The target is a Brix domain-containing protein from an unclassified Methanobrevibacter: MLISTSRKPSQKTRKFCKNLAYATDSTSVNRGKMNMRELLLKTIEVDEYNLAVVNEIKGNPSRISFYSNKGELLLTILIGVTLAKEKSNIAPSKLKLVSEVKELDVLSEILDLDLVDKAEDNYILVSKSDDSVARIHFINKFGDKREFQINVKKILEVTND

The starting design is a 63-residue minibinder: SEKEKAIRKLLIVAQMLNRIIEEVLGGSPEFRRLSPEEKRRTRRMAGRAAAALIRRMREVAAQ

Backbone model:
Amino acid sequence: MLISTSRKPSQKTRKFCKNLAYATDSTSVNRGKMNMRELLLKTIEVDEYNLAVVNEIKGNPSRISFYSNKGELLLTILIGVTLAKEKSNIAPSKLKLVSEVKELDVLSEILDLDLVDKAEDNYILVSKSDDSVARIHFINKFGDKREFQINVKKILEVTND
Amino acid sequence: SEKEKAIRKLLIVAQMLNRIIEEVLGGSPEFRRLSPEEKRRTRRMAGRAAAALIRRMREVAAQ
Repeated sequence: MLISTSRKPSQKTRKFCKNLAYATDSTSVNRGKMNMRELLLKTIEVDEYNLAVVNEIKGNPSRISFYSNKGELLLTILIGVTLAKEKSNIAPSKLKLVSEVKELDVLSEILDLDLVDKAEDNYILVSKSDDSVARIHFINKFGDKREFQINVKKILEVTND
Repeated sequence: SEKEKAIRKLLIVAQMLNRIIEEVLGGSPEFRRLSPEEKRRTRRMAGRAAAALIRRMREVAAQ
């Protein structure tokens, strides 16, 4: 997946994109002056099927919109984040998704991961939460749950005309 | 602008190339017999070739 942002992102948003890239074996690029067409072309140029665009509110990463490299909107989530100071230790070819939230199962397709019922290590966990729609945790190749996590506050309906 | 027109054309070509690759693979009995993991690996090989071609086209257009 290619990861980018709105224009002029905060340092917190830049750090989030770096954390997300390491956690998902994705590539983060600076938005610069690129419009959406240029981002989609860049996505194809780096051999990725999907693009994530992170938008912020008052300097906080607050929305992720996922697109195919054809420009189709696949998923939009409203988020809160807990950032980590340490790099993720994943085995990219063996990264899996475990999901308890059916509406987020599509993340396996977006991230090109196997969706499995259970894993011991090297997986992304989408779990139910009492105070939000979901919480996304990252378990490294040693089975350690990382501090980096994403709180999914809302899943927006996808409108494709 | 000429830059915006060039980017739009490259994107159309890039998306069309990827669609052609998907159609060629989808029409192949050999591909359809592959496991999901083998299908992903084969698509990534074709995608890398397409990406390299598009990068080269962009480089040539910038000369």

The site combines a hydrophobic helical patch on the target (L40, L41 and I44, flanked by R37, E38 and E45) with loops bearing D47, Y49, N69, K70, D112 and D114. Binder helix 1 lays L10, L11 and A14 on the patch, while helix 3 presents arginines to the acidic residues. All structures and effects described here are computed, with outcomes taken from interface scores rather than experiments. Each step makes one or more replacements in the baseline, the best design so far.

## Step 1: R43K

Binder R43, in helix 3, hydrogen-bonds through its backbone to target Y49. With lysine here the score is about the same, so the baseline stands. K43 only grazes Y49, and binder R40 loses its salt bridge to target D112. Retaining a long, positive side chain may be what makes the replacement tolerable.

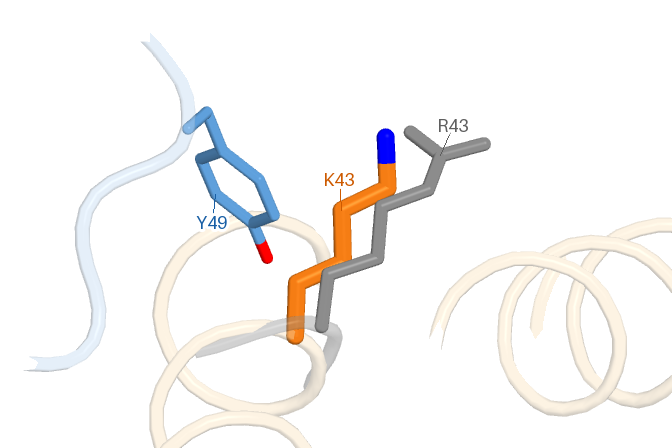
R43K beside target Y49, with the old side chain in gray, the new one in orange and the target in blue. These views use one predicted model apiece and draw its polar contacts as dashes; some don't hold up in repeat predictions, and the text doesn't count them.

## Step 2: R8K

In helix 1, binder R8 rests against target R37, bringing two positive charges together. Lysine makes no appreciable difference to the score and is not kept. It preserves both the contact and the like-charge pairing, which probably explains the tie.

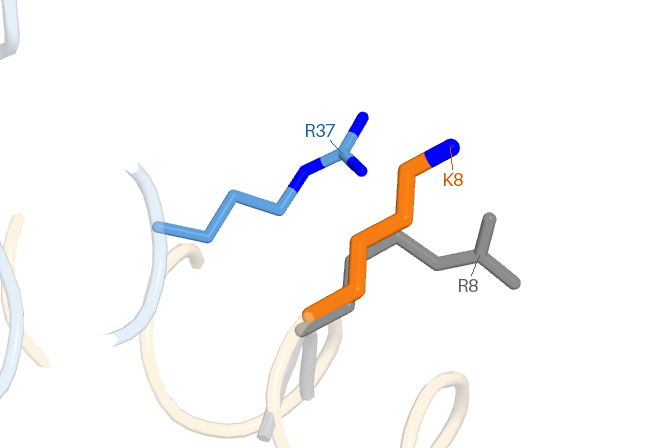
R8K beside target R37.

## Step 3: N18F

Binder N18, in helix 1, makes only glancing contact with target I44 and N69. The phenylalanine variant is far superior by the score and becomes the baseline.

The ring packs against target I44, Y49 and N69, and binder R19 now meets target K70. A larger side chain apparently fills space that asparagine leaves open between the target's helix and loops. This seems to outweigh two losses: the salt bridge from binder R40 to target D112, and the backbone hydrogen bond from binder R48 to target D47.

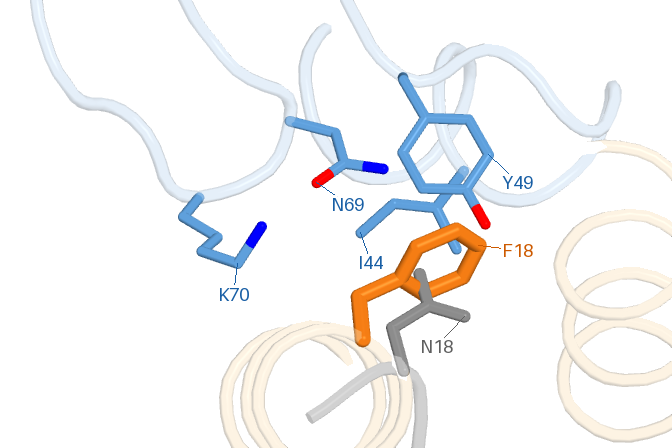
N18F among target I44, Y49, N69 and K70.

## Step 4: A51V

Binder A51, in helix 3, sits against target E45 and D47. Valine is inferior by the score, and alanine stays. Although V51 also reaches target I44, binder R55 stops packing against target E45. The branched side chain may be too bulky for this close approach, gaining one contact at a neighbor's expense.

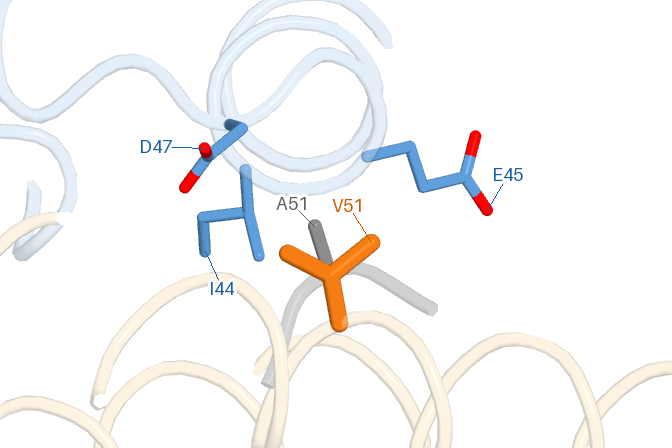
A51V with target I44, E45 and D47.

## Step 5: L11R

Binder L11, in helix 1, nestles against target R37, L40 and L41. By the score, the arginine variant is far inferior, and it is dropped. No reliable placement on the target is predicted. The likely cause is that a charged group now faces two leucines and another positive charge, where a hydrophobic side chain fits more comfortably.

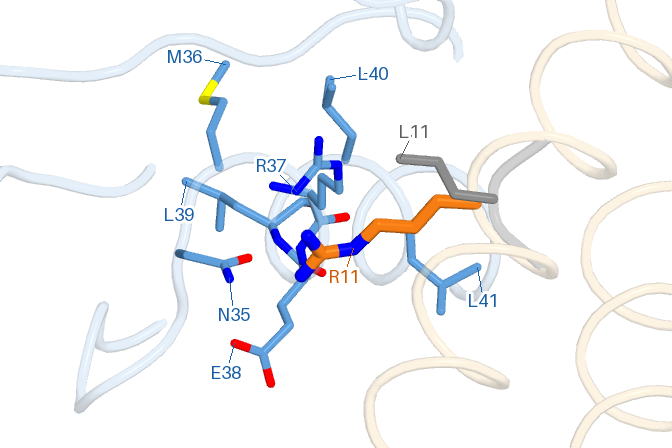
L11R, overlaid on the earlier design's pose, with target residues including R37, L40 and L41.

## Step 6: R44Y and R55N

Both replacements remove arginines from binder helix 3. R44 forms a salt bridge with target D112, while R55 lies against target E45 and hydrogen-bonds to its backbone. The pair is far inferior by the score and is discarded. The modelled complex becomes uncertain. Less positive charge opposite an acidic surface is a plausible reason, but the two effects cannot be separated.

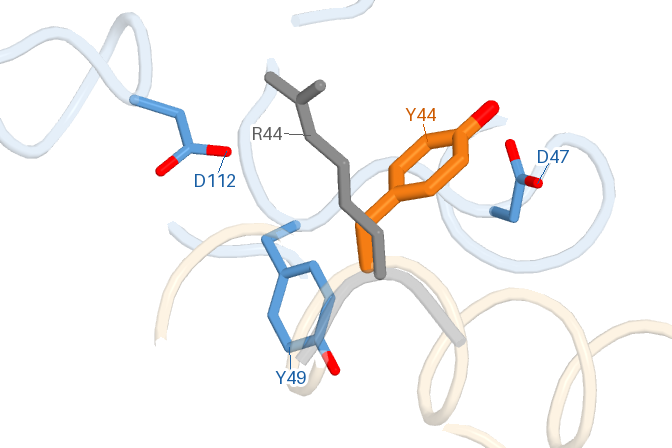
R44Y, overlaid on the earlier design's pose, with target D47, Y49 and D112.

## Step 7: L11T

Threonine takes the place of binder L11, which contacts target R37, L40 and L41. The result is far inferior by the score, so leucine remains. The binder has no dependable predicted position. Since threonine is neutral, charge alone cannot explain this position's sensitivity; it probably needs leucine's reach and nonpolar surface.

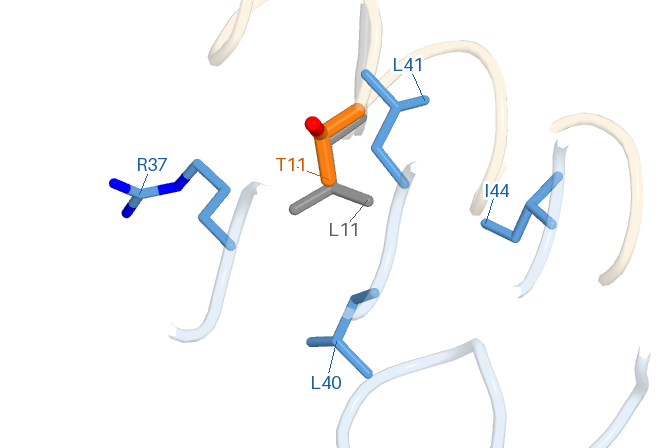
L11T with target R37, L40, L41 and I44.

## Step 8: R40Q

In the baseline, binder R40 of helix 3 lies along target D112 and forms a salt bridge with target D114. Glutamine proves far inferior by the score and is not adopted.

Q40 hydrogen-bonds to D112, but the bridge to D114 is gone. Binder R48 trades its salt bridge with target D47 for a backbone hydrogen bond, and binder F18 and R19 lose their packing against target N69 and K70, respectively. These scattered changes suggest that the charge pair helps seat the whole binder.

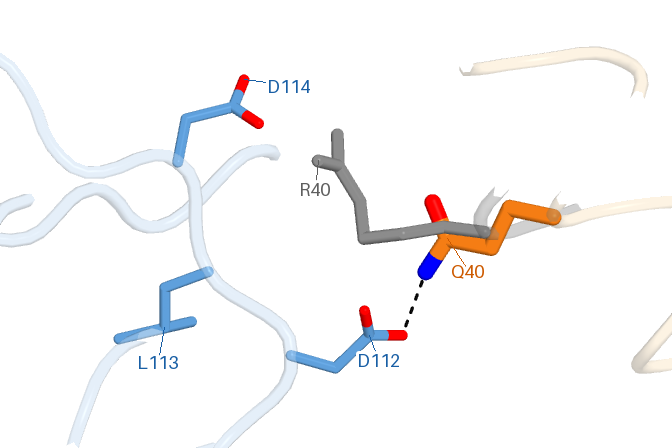
R40Q with target D112, L113 and D114.

## Step 9: R43S

Binder R43 now packs against target Y49 as well as making its backbone hydrogen bond to it. Shortening it to serine gives a design far inferior by the score, and the baseline holds. No convincing complex is predicted. Serine has the same backbone groups, so the loss presumably lies in side-chain length, charge or both.

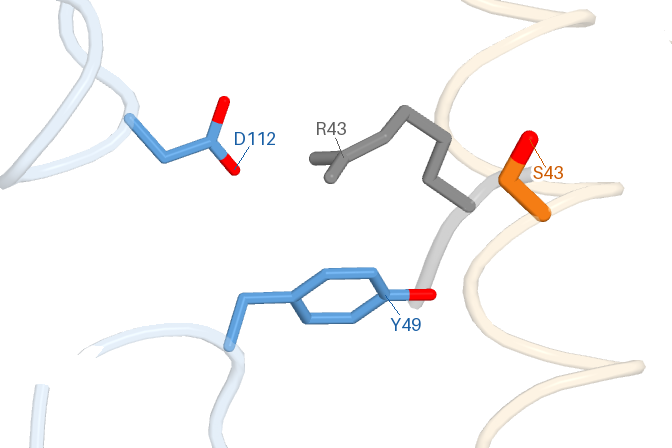
R43S with target Y49 and D112.

## Step 10: F31Y

Binder F31 lies in helix 2 and has no persistent contact with the target. Tyrosine is superior by the score and joins N18F in the baseline. Y31 makes no lasting target contact either, so the interface contacts do not explain the gain.

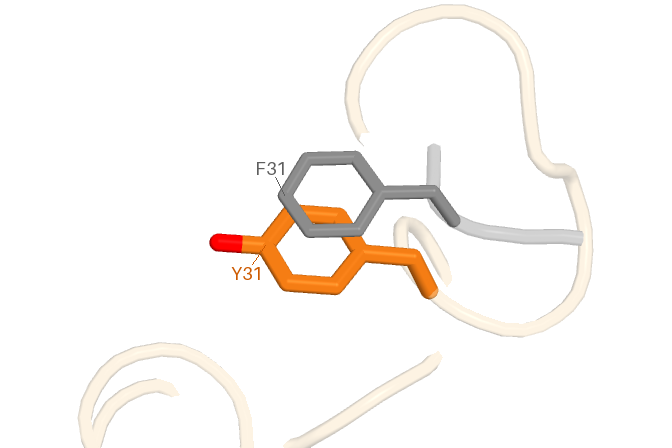
F31Y, with no target residue near enough to be drawn.

## Step 11: L11K

This step puts lysine where binder L11 meets target R37, L40 and L41. The variant is far inferior by the score and is set aside. Its placement on the target is unresolved. Lysine has a long hydrocarbon stem but a charged tip, and together with arginine and threonine it points to a need for a fully nonpolar side chain.

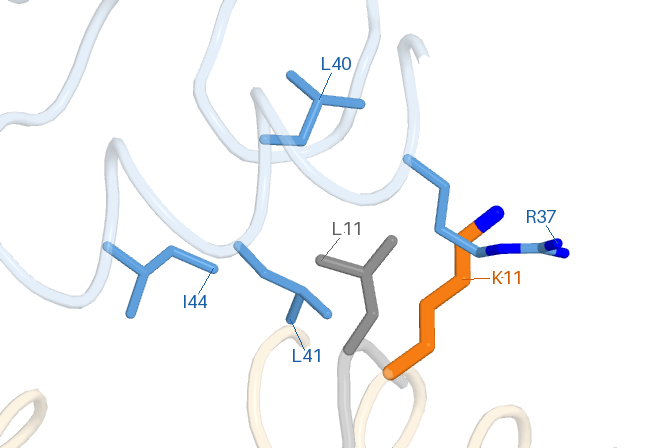
L11K with target R37, L40, L41 and I44.

## Step 12: E37H

Binder E37, near the start of helix 3, just brushes target S93. Histidine leaves the score essentially level, and glutamate is retained. H37 touches S93 just as lightly, as might be expected at the rim of an interface. Binder R58 loses its packing against target E45 with no evident cost.

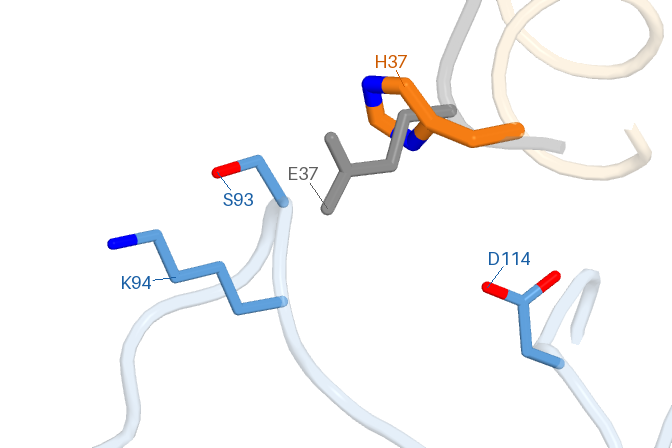
E37H with target S93, K94 and D114.

## Step 13: P36S and R40N

In binder helix 3, P36 skims target D114, while R40 forms a salt bridge with that residue and rests on target D112. Together the replacements are far inferior by the score, and neither is kept. S36 gains a hydrogen bond to D114, but N40 scarcely reaches D112 and the bridge disappears. The resemblance to R40Q suggests that losing arginine matters, although this step does not isolate it.

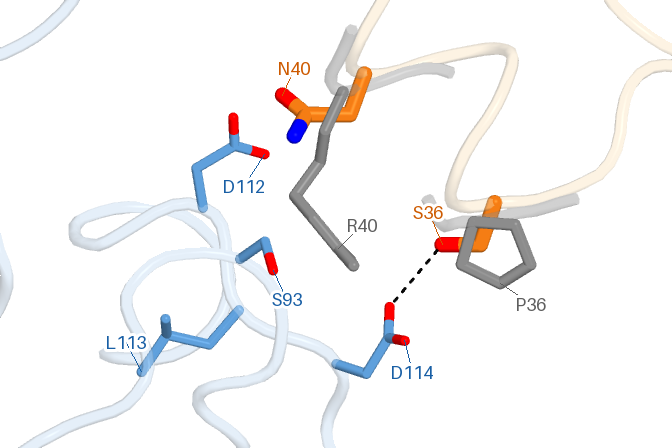
R40N and P36S with target S93, D112, L113 and D114.

## Step 14: P36S and R43W

Binder P36, lightly touching target D114, is now replaced along with binder R43, the packing and hydrogen-bond partner of target Y49. The score marks this combination as far inferior, leaving the baseline unchanged. The predicted arrangement is too uncertain for contacts to be read. A bulky, neutral ring may suit position 43 poorly, but losing proline near the helix start could also contribute.

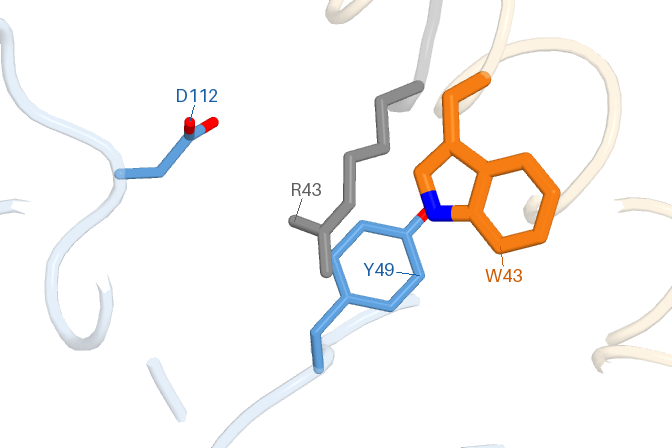
R43W with target Y49 and D112.

## Step 15: R43I

Here binder R43, against target Y49, is replaced on its own by isoleucine. The design is inferior by the score, and arginine stays. I43 keeps both the packing and the backbone hydrogen bond, so those contacts do not account for the decline. Only lysine has been tolerated here, suggesting that a long, positive side chain is useful near target D112.

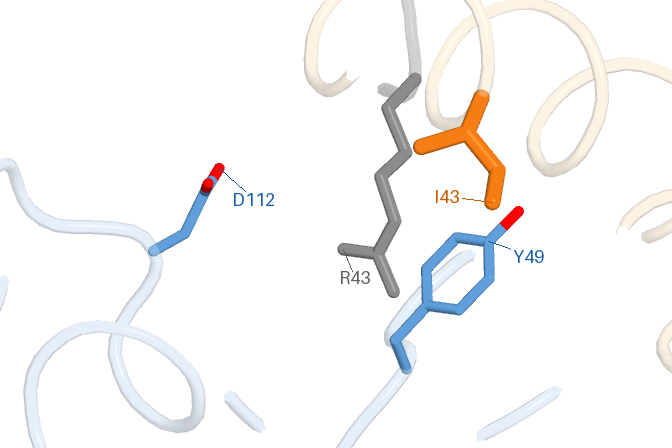
R43I with target Y49 and D112.

## Step 16: R19L

Binder R19, in helix 1, leans on target K70. Leucine is far inferior by the score and is not carried forward. No trustworthy pose emerges, and the old contact does not readily explain so large a loss. Perhaps this polar edge of the site suits a long, water-compatible side chain better than a branched hydrophobic one.

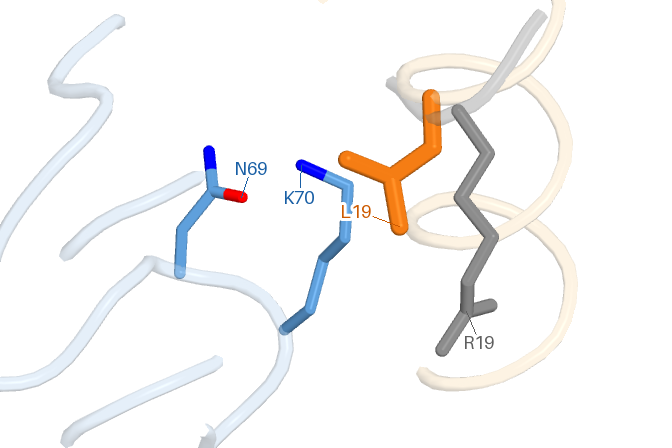
R19L, overlaid on the earlier design's pose, with target N69 and K70.

## Step 17: E37L

Leucine replaces binder E37, which has only a marginal contact with target S93. By the score the two designs are about equal, so the baseline is kept. L37 has no regular target partner. With glutamate, histidine and leucine performing alike, this position appears to contribute little.

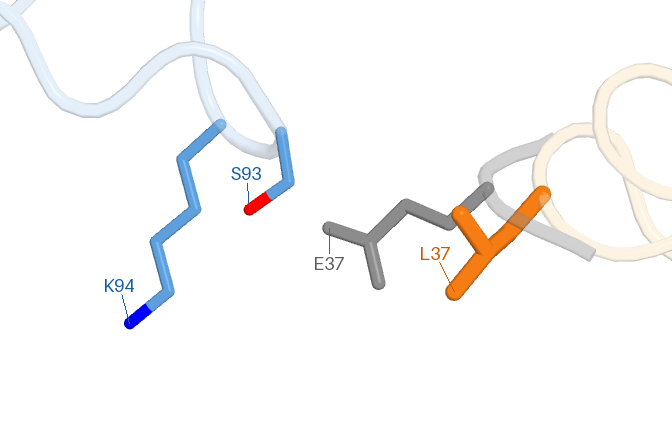
E37L with target S93 and K94.

## Step 18: R8E and A51E

Two glutamates enter the binder, replacing R8 beside target R37 and A51 beside target E45 and D47. The double variant is far inferior by the score and is rejected.

E8 turns a like-charge pairing into a salt bridge with target R37. E51, however, brings negative charge against target E45 and no longer packs against target D47, while binder R55 loses its packing against E45, as it does with A51V. Crowding and repulsion at position 51 may outweigh the new bridge, but neither replacement is tested alone.

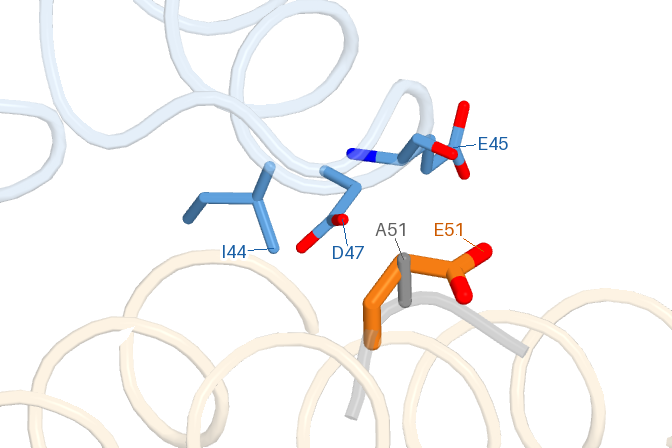
A51E with target I44, E45 and D47.

## Step 19: F18H and R32Q

Binder F18 sits among target I44, Y49 and N69, whereas binder R32, in helix 2, has no sustained target contact. This pair of replacements is superior by the score, and both enter the baseline.

H18 preserves the ring packing and adds a hydrogen bond to target N69, and binder R43 gains a salt bridge with target D112. Histidine plausibly suits a partly polar recess by combining a flat ring with hydrogen-bonding nitrogens. The credit cannot be assigned to it alone, however, since F31Y shows that a residue away from the interface can matter.

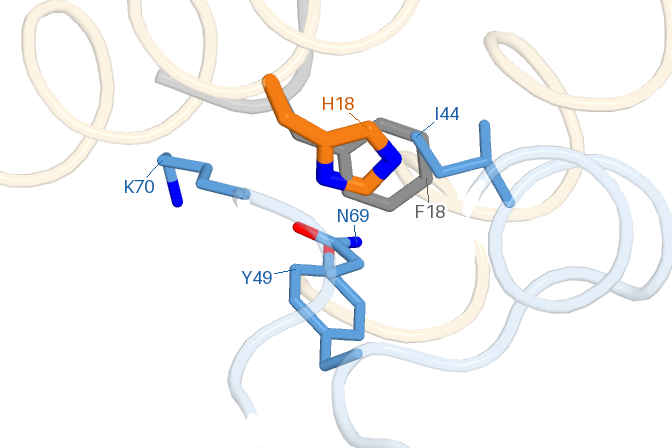
F18H among target I44, Y49, N69 and K70.

## What the target favors

The best design overall comes from step 19: SEKEKAIRKLLIVAQMLHRIIEEVLGGSPEYQRLSPEEKRRTRRMAGRAAAALIRRMREVAAQ

It carries N18H, F31Y and R32Q relative to the start. It is far superior to that design by the score, and its interface is predicted with confidence.

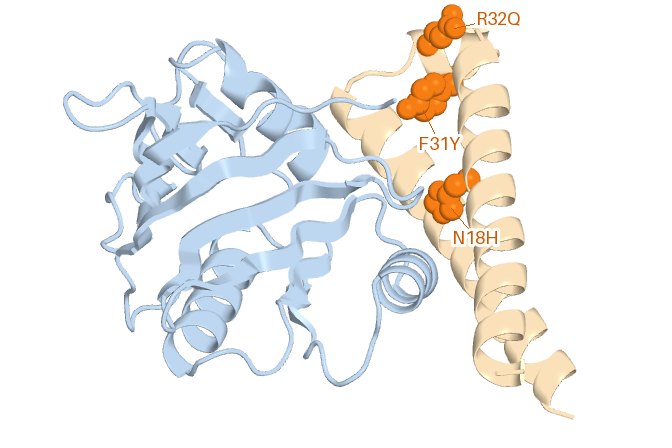
The final complex, with the target in pale blue, the binder in pale orange and the side chains that differ from the start as orange spheres.

On binder helix 1, the predictions favor nonpolar side chains over target L40, L41 and I44, particularly leucine at position 11. Binder position 18 does best with a ring that spans target I44, Y49 and N69, whether phenylalanine or, in combination with R32Q, histidine. Binder Q15, R19 and E22 engage the target's N69–K70 loop, and arginine is strongly preferred to leucine at position 19.

On binder helix 3, the predictions favor long, positive side chains facing the target's acids. Binder R40 pairs with target D114, R43 with D112, R48 with D47 and R58 with E45, although of these only positions 40 and 43 are probed directly. Binder position 51 is best left small. Away from the interface, tyrosine is preferred to phenylalanine at binder position 31 for reasons the contacts do not reveal, while position 37 on the rim tolerates varied chemistry.

The binder changes that the predictions disfavor are polar or charged residues at position 11, neutral replacements at 40 or 43, added bulk at 51, and the joint removal of R44 and R55. A new hydrogen bond or salt bridge is not enough to raise predicted binding when it comes at the cost of these features.